# Variants of a nanobody against a 2'-5' RNA ligase family protein

The target is a 2'-5' RNA ligase family protein.

Target sequence: MYLVHTHLELPSGEELPQNIRALVRSAIVSRDLVEHVAVHPTPPSHLTLGFYLLTESLDEAEERAVRVCHRLLCDVPQLATARLTGAGVPLMPLAFAPHRVD

Starting nanobody sequence: QWQLVESGGGLVQAGGSLRLSCTASGFTFSKYFMGWYRQTAGNEREWVALIFTSGDAIYADSVKGRFTISRDNAKNTVYLQMNSLKPEDTAVYYCTAFKPFRKPRPSDEYWGQGTPVTVSS

Here is the predicted structure of the unmutated complex.
């Protein structure tokens, strides 16, 4: 299983809704093939999504994380203007596990 | 030093077509996801299309079926074929290159200077 983080930035002057965790979790569908999503907002405008993925390779996990992230840009109106600024494997995966918030 | 250079923008009538090109240098092109964003006057940049290193492509809903992204790794070039253009496609189109990091790093994201596209009604 792989953990891949994606980093989203809203434009200047736009803020994440307080219910962003619920919005993201409800927008994940079974065809996304995501085992779990961890949602880490850094208000006002930064959002990190941690995708837990069962894939045969890290390259495939990275592609799936970026693909799902862009689908969320289309399907979650509050994220429609967001920009993907980064994706990848965290340096210390346990430090980015759902029980740690930075 | 990395570089992304867009070309192919211009003025076109609604229903027409344009092909944008973006040529890359200064990084290993075949290892980067390549993409296009656009920005209309007075608005934020919006994502348009992305092509993965696998060759698979994804599109914003507003352009599906009309736009096609492709890449030529031998020429370090990504293309955006834009068909059935509408006035609402009028924007500055930006080429982007993106590589997933394997260690925590601030950014592996590159942007071009933009190429303007005007679709007249």
């Amino acid at each position: 299983m792989y953990l891949v983080h994606t980093h989203l930035e809203l434009p200047s002057g736009e803020e994440l809704p307080q219910n962003i965790r619920a919005l993201v979790r409800s927008a994940i569908v079974s065809r996304d093939l995501v085992e779990h999503v961890a949602v880490h907002p850094t208000p006002p405008s930064h959002l990190t999504l941690g995708f837990y993925l069962l894939t045969e390779s890290l390259d495939e996990a990275e592609e799936r994380a970026v693909r799902v992230c862009h689908r969320l840009l289309c399907d979650v109106p509050q994220l429609a203007t967001a920009r993907l600024t980064g994706a990848g494997v965290p340096l210390m995966p346990l430090a980015f596990a759902p029980h740690r918030v930075d | 030093q990395w570089q992304l250079v867009e070309s192919g923008g211009g003025l076109v009538q609604a229903g027409g077509s344009l092909r944008l090109s973006c040529t890359a240098s200064g990084f290993t092109f075949s290892k980067y996801f390549m993409g296009w964003y656009r920005q209309t006057a007075g608005n934020e940049r919006e994502w348009v299309a992305l092509i993965f290193t696998s060759g698979d492509a994804i599109y914003a809903d507003s352009v599906k079926g009309r736009f096609t992204i492709s890449r030529d790794n031998a020429k370090n070039t990504v293309y955006l074929q834009m068909n059935s253009l509408k006035p609402e496609d009028t924007a500055v189109y930006y080429c982007t290159a993106f590589k997933p990091f394997r260690k925590p790093r601030p950014s592996d994201e590159y942007w071009g200077q933009g190429t303007p596209v005007t679709v007249s009604s």

All structures and binding outcomes described here are computed, and none is measured.

## Step 1: E109→S

E109→S is predicted to enhance affinity relative to the starting design. Binder E109 in CDR3 forms a salt bridge with target R83, whereas serine makes no stable contact, so the contacts do not explain the gain. This variant becomes the parent, the best design so far, on which further mutations are made.

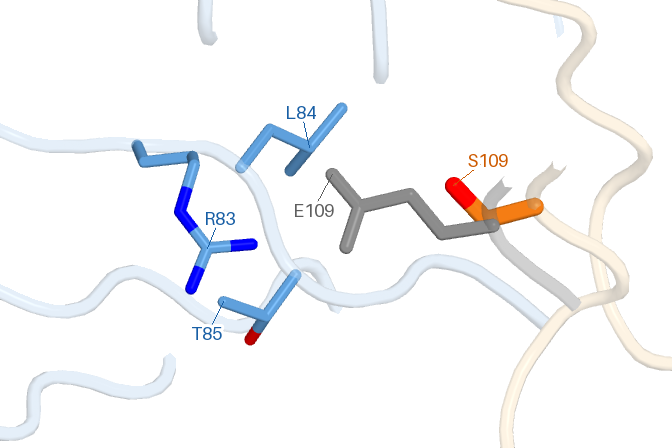
E109→S beside target R83, L84 and T85, with the old side chain gray, the new one orange and target residues blue. Dashes in these pictures mark polar contacts in a single prediction; the description keeps to bonds found in a majority of the models.

## Step 2: P104→W

Set against the parent, the P104→W variant shows far inferior predicted binding. The CDR3 proline rests against target L91, while tryptophan finds no lasting partner. Binder F101 also loses target H7, although binder W111 gains target R83. The large ring may be hard to accommodate in this version of the loop. The parent is retained.

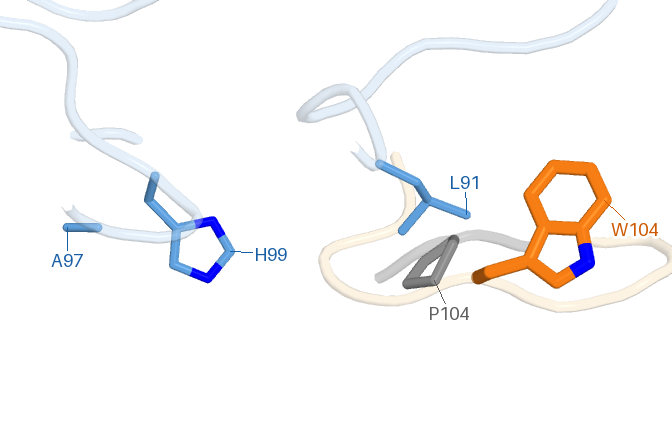
P104→W near target L91, A97 and H99.

## Step 3: P104→W and S107→D

Given P104→W and S107→D, the variant is expected to fall far short of the parent. In the parent, P104 contacts target L91 and S107 hydrogen-bonds to the backbone of target A87. The variant cannot be placed reliably on the target, so its contacts are unknown. Aspartate does not rescue the tryptophan variant, and both mutations are dropped.

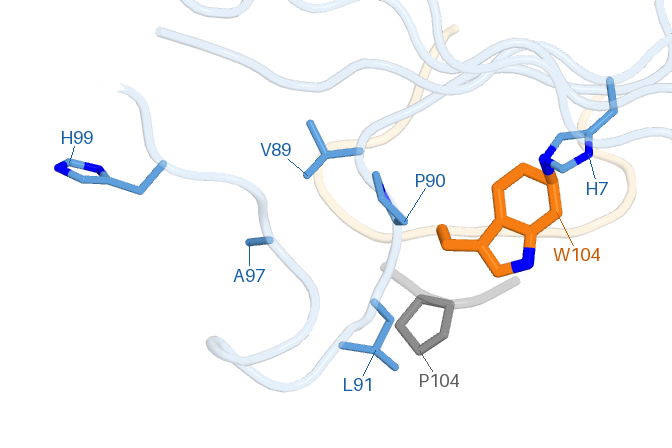
P104→W with target H7, V89, P90 and L91.

## Step 4: R102→I

R102→I yields a binder modelled to grip the target far less firmly. Binder R102 lies against target L58 and E62 and forms salt bridges with target D59 and E62. Isoleucine lacks the charge and reach for this acidic patch, a likely cause of the loss, although the variant's placement is uncertain. The parent stands.

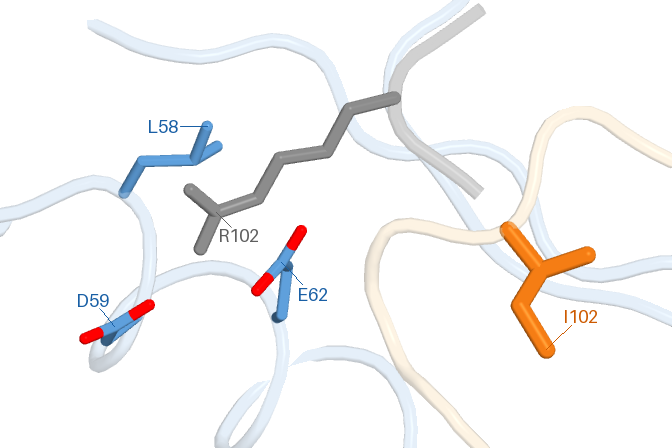
R102→I laid onto the parent's pose, beside target L58, D59 and E62.

## Step 5: F101→G and R102→S

The predicted outcome of F101→G with R102→S is a loss of target engagement. Glycine gives up the phenylalanine's packing against target H7, A87, G88 and V89, keeping the backbone hydrogen bond to A87 but not to V89. Serine retains none of the arginine's contacts. The two effects cannot be separated, and neither mutation is kept.

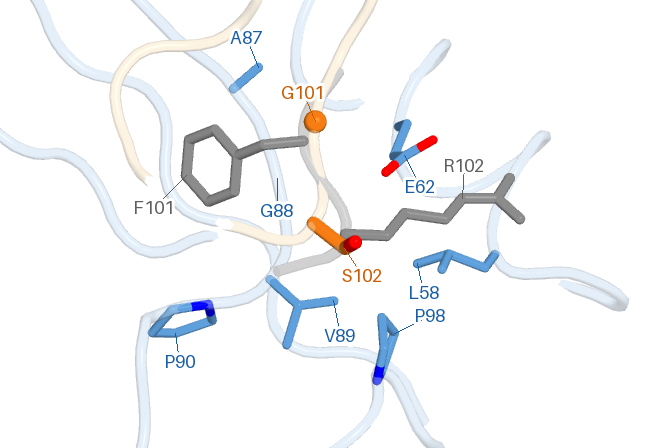
F101→G and R102→S near target L58, E62, A87 and V89.

## Step 6: R102→W and K103→T

With R102→W and K103→T, the nanobody is predicted to bind much less readily than the parent. Binder K103 only grazes target L91, whereas R102 pairs with target D59 and E62. Removing positive charge near these acids is plausibly costly, but no dependable model of the complex emerges. The parent is unchanged.

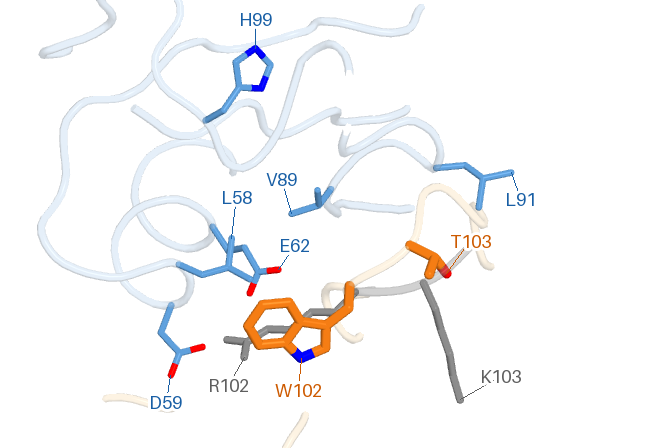
R102→W and K103→T beside target L58, D59, E62 and L91.

## Step 7: P104→N and S107→I

P104→N with S107→I is predicted to reduce affinity. Asparagine maintains the proline's contact with target L91. Isoleucine lies against target T85 and G86 but, lacking a hydroxyl, loses the serine's hydrogen bond to the target A87 backbone. That exchange may be unfavorable, though either mutation could be responsible. Both are discarded.

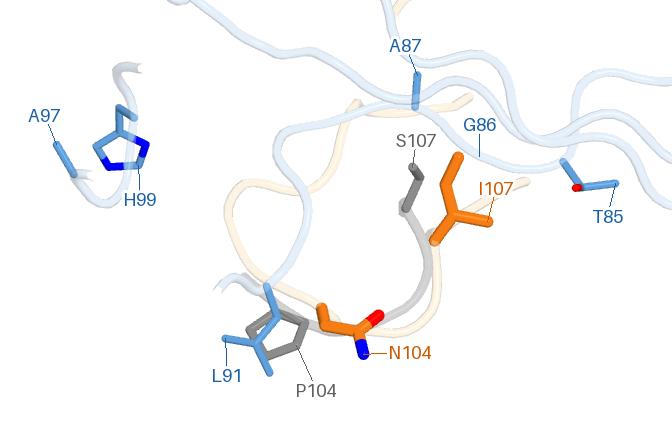
P104→N and S107→I with target T85, G86, A87 and L91.

## Step 8: Y59→Q and F101→L

Compared with the parent, the variant carrying Y59→Q and F101→L is nearly indistinguishable in computed binding. Glutamine loses the CDR2 tyrosine's marginal contact with target C74. Leucine loses the aromatic packing but preserves the backbone hydrogen bonds to target A87 and V89, while binder P100 and W111 gain target A87 and R83, respectively. The ring at 101 thus appears dispensable. The parent stays.

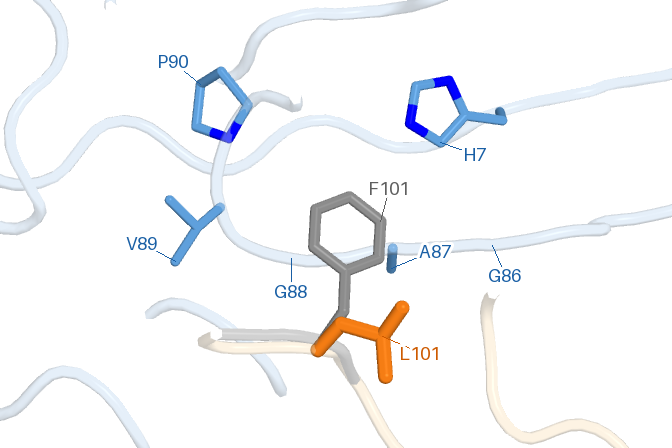
F101→L beside target H7, A87, G88 and V89.

## Step 9: F101→Q and R102→W

Given F101→Q and R102→W, the variant is expected to trail the parent by a wide margin. Of the phenylalanine's contacts, glutamine keeps only the backbone hydrogen bond to target A87. Tryptophan reaches target L58 and V89 but cannot reproduce the arginine's salt bridges, suggesting that bulk is a poor substitute for charge here. Neither mutation is isolated, and neither is kept.

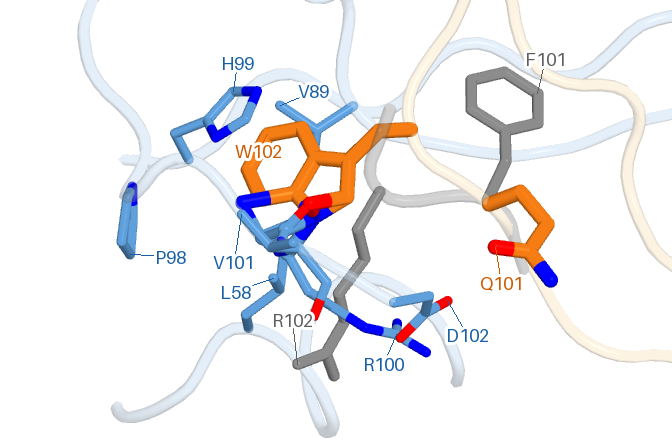
F101→Q and R102→W near target L58, V89, P98 and H99.

## Step 10: F52→S

F52→S produces a binder predicted to hold the target much more weakly. In the parent, this CDR2 ring covers target E63, V66 and R67 on a helix. Small, polar serine probably cannot bury the valine and the aliphatic stems of its charged neighbors, though the variant has no trustworthy bound model. F52 is retained.

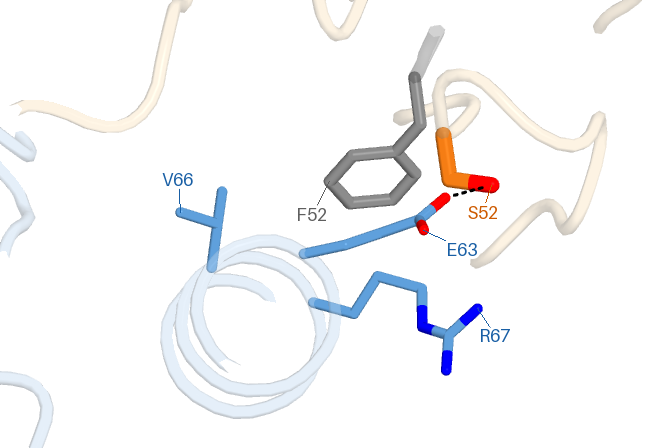
F52→S facing target E63, V66 and R67.

## Step 11: F98→R and F101→G

The computed result of F98→R with F101→G is a large loss in binding. Binder F98 sits against target L84, G86 and A87, and F101 covers the adjoining stretch. Arginine would bring charge onto a largely nonpolar strand surface, which may be unfavorable. However, the mutations are not separated and the variant's position is unresolved. The parent remains.

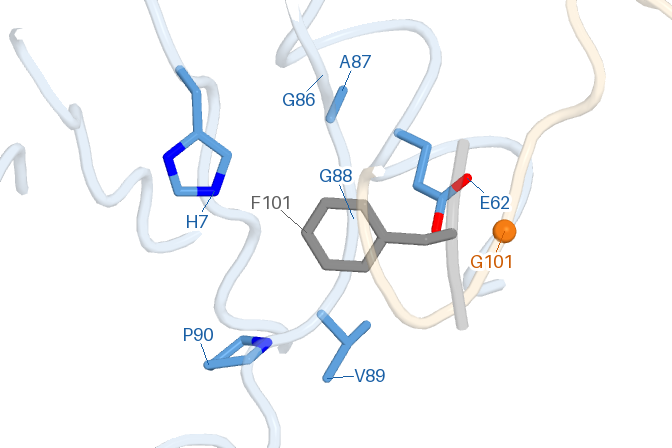
F101→G with target H7, E62, A87 and V89.

## Step 12: F101→G and P104→W

Carrying F101→G and P104→W, the nanobody is predicted to bind more readily than the parent. Glycine retains only the backbone hydrogen bond to target A87, and tryptophan replaces the proline's packing with light contact to target L91 and F96. These sparser contacts do not account for the gain. Because P104→W alone is strongly unfavorable in step 2, glycine may give the loop room or flexibility to accommodate it. This variant becomes the parent.

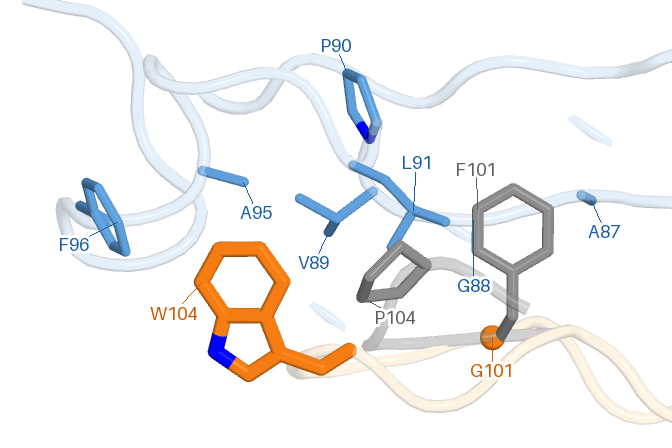
F101→G and P104→W near target A87, V89, L91 and F96.

## Step 13: F52→Y

F52→Y is predicted to reduce affinity sharply relative to the new parent. Tyrosine adds only a hydroxyl to the ring that meets target E63, V66 and R67. The site may lack space or a hydrogen-bond partner for that group, although no reliable pose is available to check this. The mutation is rejected.

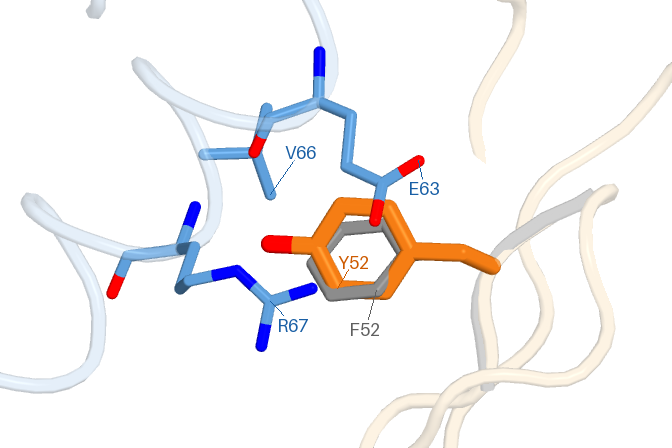
F52→Y laid onto the parent's pose, with target E63, V66 and R67.

## Step 14: W104→Y

Set beside the parent, the W104→Y variant has about the same modelled binding. Tryptophan skims target L91 and F96, and tyrosine skims only L91. Neither ring appears to contribute much directly, consistent with a peripheral position. The parent keeps W104.

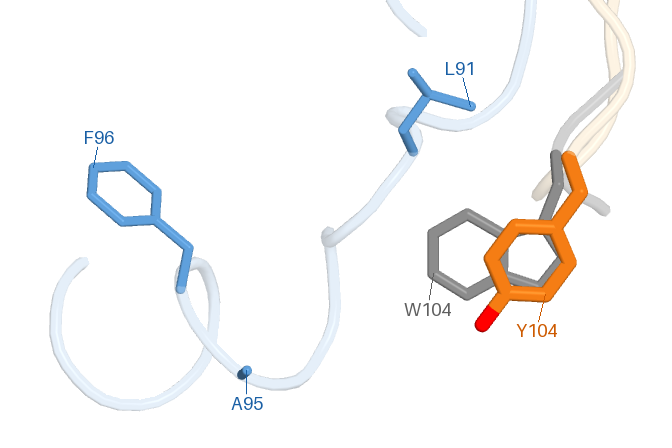
W104→Y near target L91, A95 and F96.

## Step 15: S54→R and P100→A

With S54→R and P100→A, the variant is expected to fall well below the parent. Arginine replaces the serine's hydrogen bond to target E63 with a salt bridge, and alanine keeps the proline's contact with target E62 while adding A87. Binder F98 trades target G86 and A87 for V66, binder S109 gains target T85, and binder R102 loses its salt bridge to target D59. This rearrangement may outweigh the new ion pair. Neither mutation is carried forward.

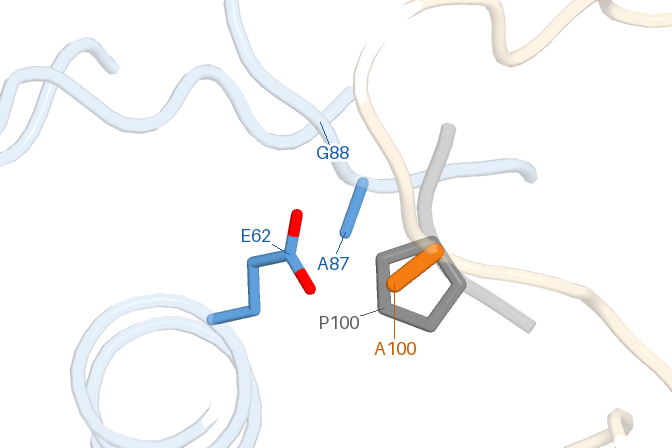
P100→A beside target E62, A87 and G88.

## Step 16: F98→L and W104→G

F98→L with W104→G yields a binder predicted to grip the target more firmly than the parent. Leucine keeps the phenylalanine's contacts with target L84 and G86 but not A87, and glycine only brushes target L91, losing F96. Binder Y37 gains a hydrogen bond to the target L84 backbone. Smaller side chains may let the nanobody settle against the strand, though neither mutation can be credited alone. Both are kept.

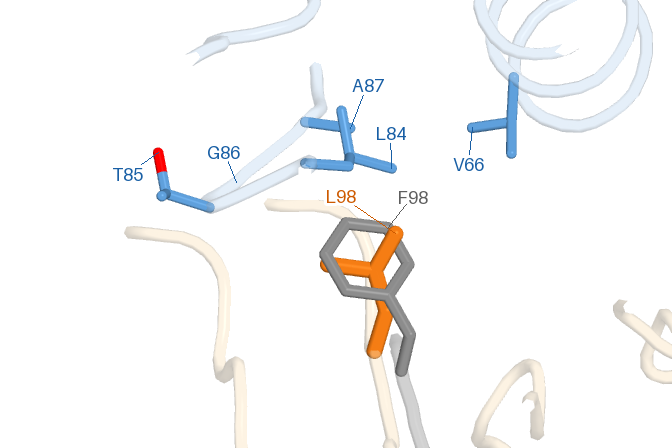
F98→L with target V66, L84, G86 and A87.

## Final design

The step 16 variant is the best overall, with far better predicted binding than the start. Its net mutations are F98→L, F101→G, P104→G and E109→S, all in CDR3, with residues numbered sequentially along the chain rather than by an antibody scheme.

Final sequence: QWQLVESGGGLVQAGGSLRLSCTASGFTFSKYFMGWYRQTAGNEREWVALIFTSGDAIYADSVKGRFTISRDNAKNTVYLQMNSLKPEDTAVYYCTALKPGRKGRPSDSYWGQGTPVTVSS

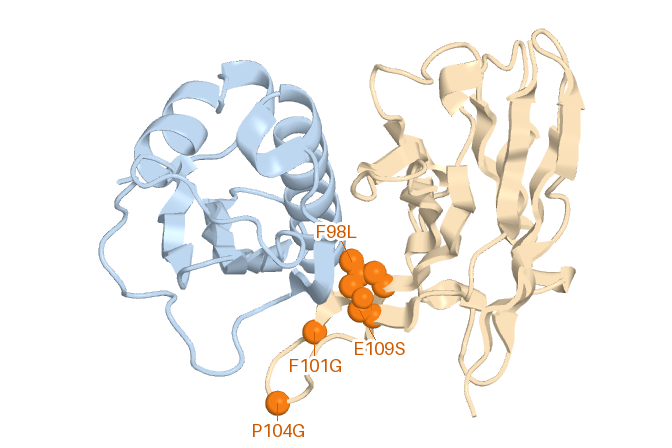
The final complex, with the target pale blue, the binder pale orange and side chains that differ from the start as orange spheres.

## What the target wants from a binder

On the target's helical face, the predictions favor phenylalanine at binder position 52, over target E63, V66 and R67, and arginine at binder position 102, paired with target D59 and E62. Every variant that replaces either has weaker predicted binding. Binder F33, W47, L50 and I58 add hydrophobic contacts, and binder D56 pairs with target R67, but these positions are untested.

Along the target strand, the models favor a nonpolar residue such as leucine at binder position 98, together with hydrogen bonds to the target backbone. Binder Y37 bonds to target L84, S109 to target T85, S107 to target A87, and G101 to target A87 and V89. Binder positions 101 and 104 need no large side chain and are best chosen together.

The predictions argue against tyrosine or serine at binder position 52, losing the charge at 102, and combining F101 with W104. They also disfavor F98→R, S107→I and S54→R, although each appears only alongside another mutation. Salt bridges are not uniformly helpful in these models: serine is preferred at 109 even though glutamate pairs with target R83.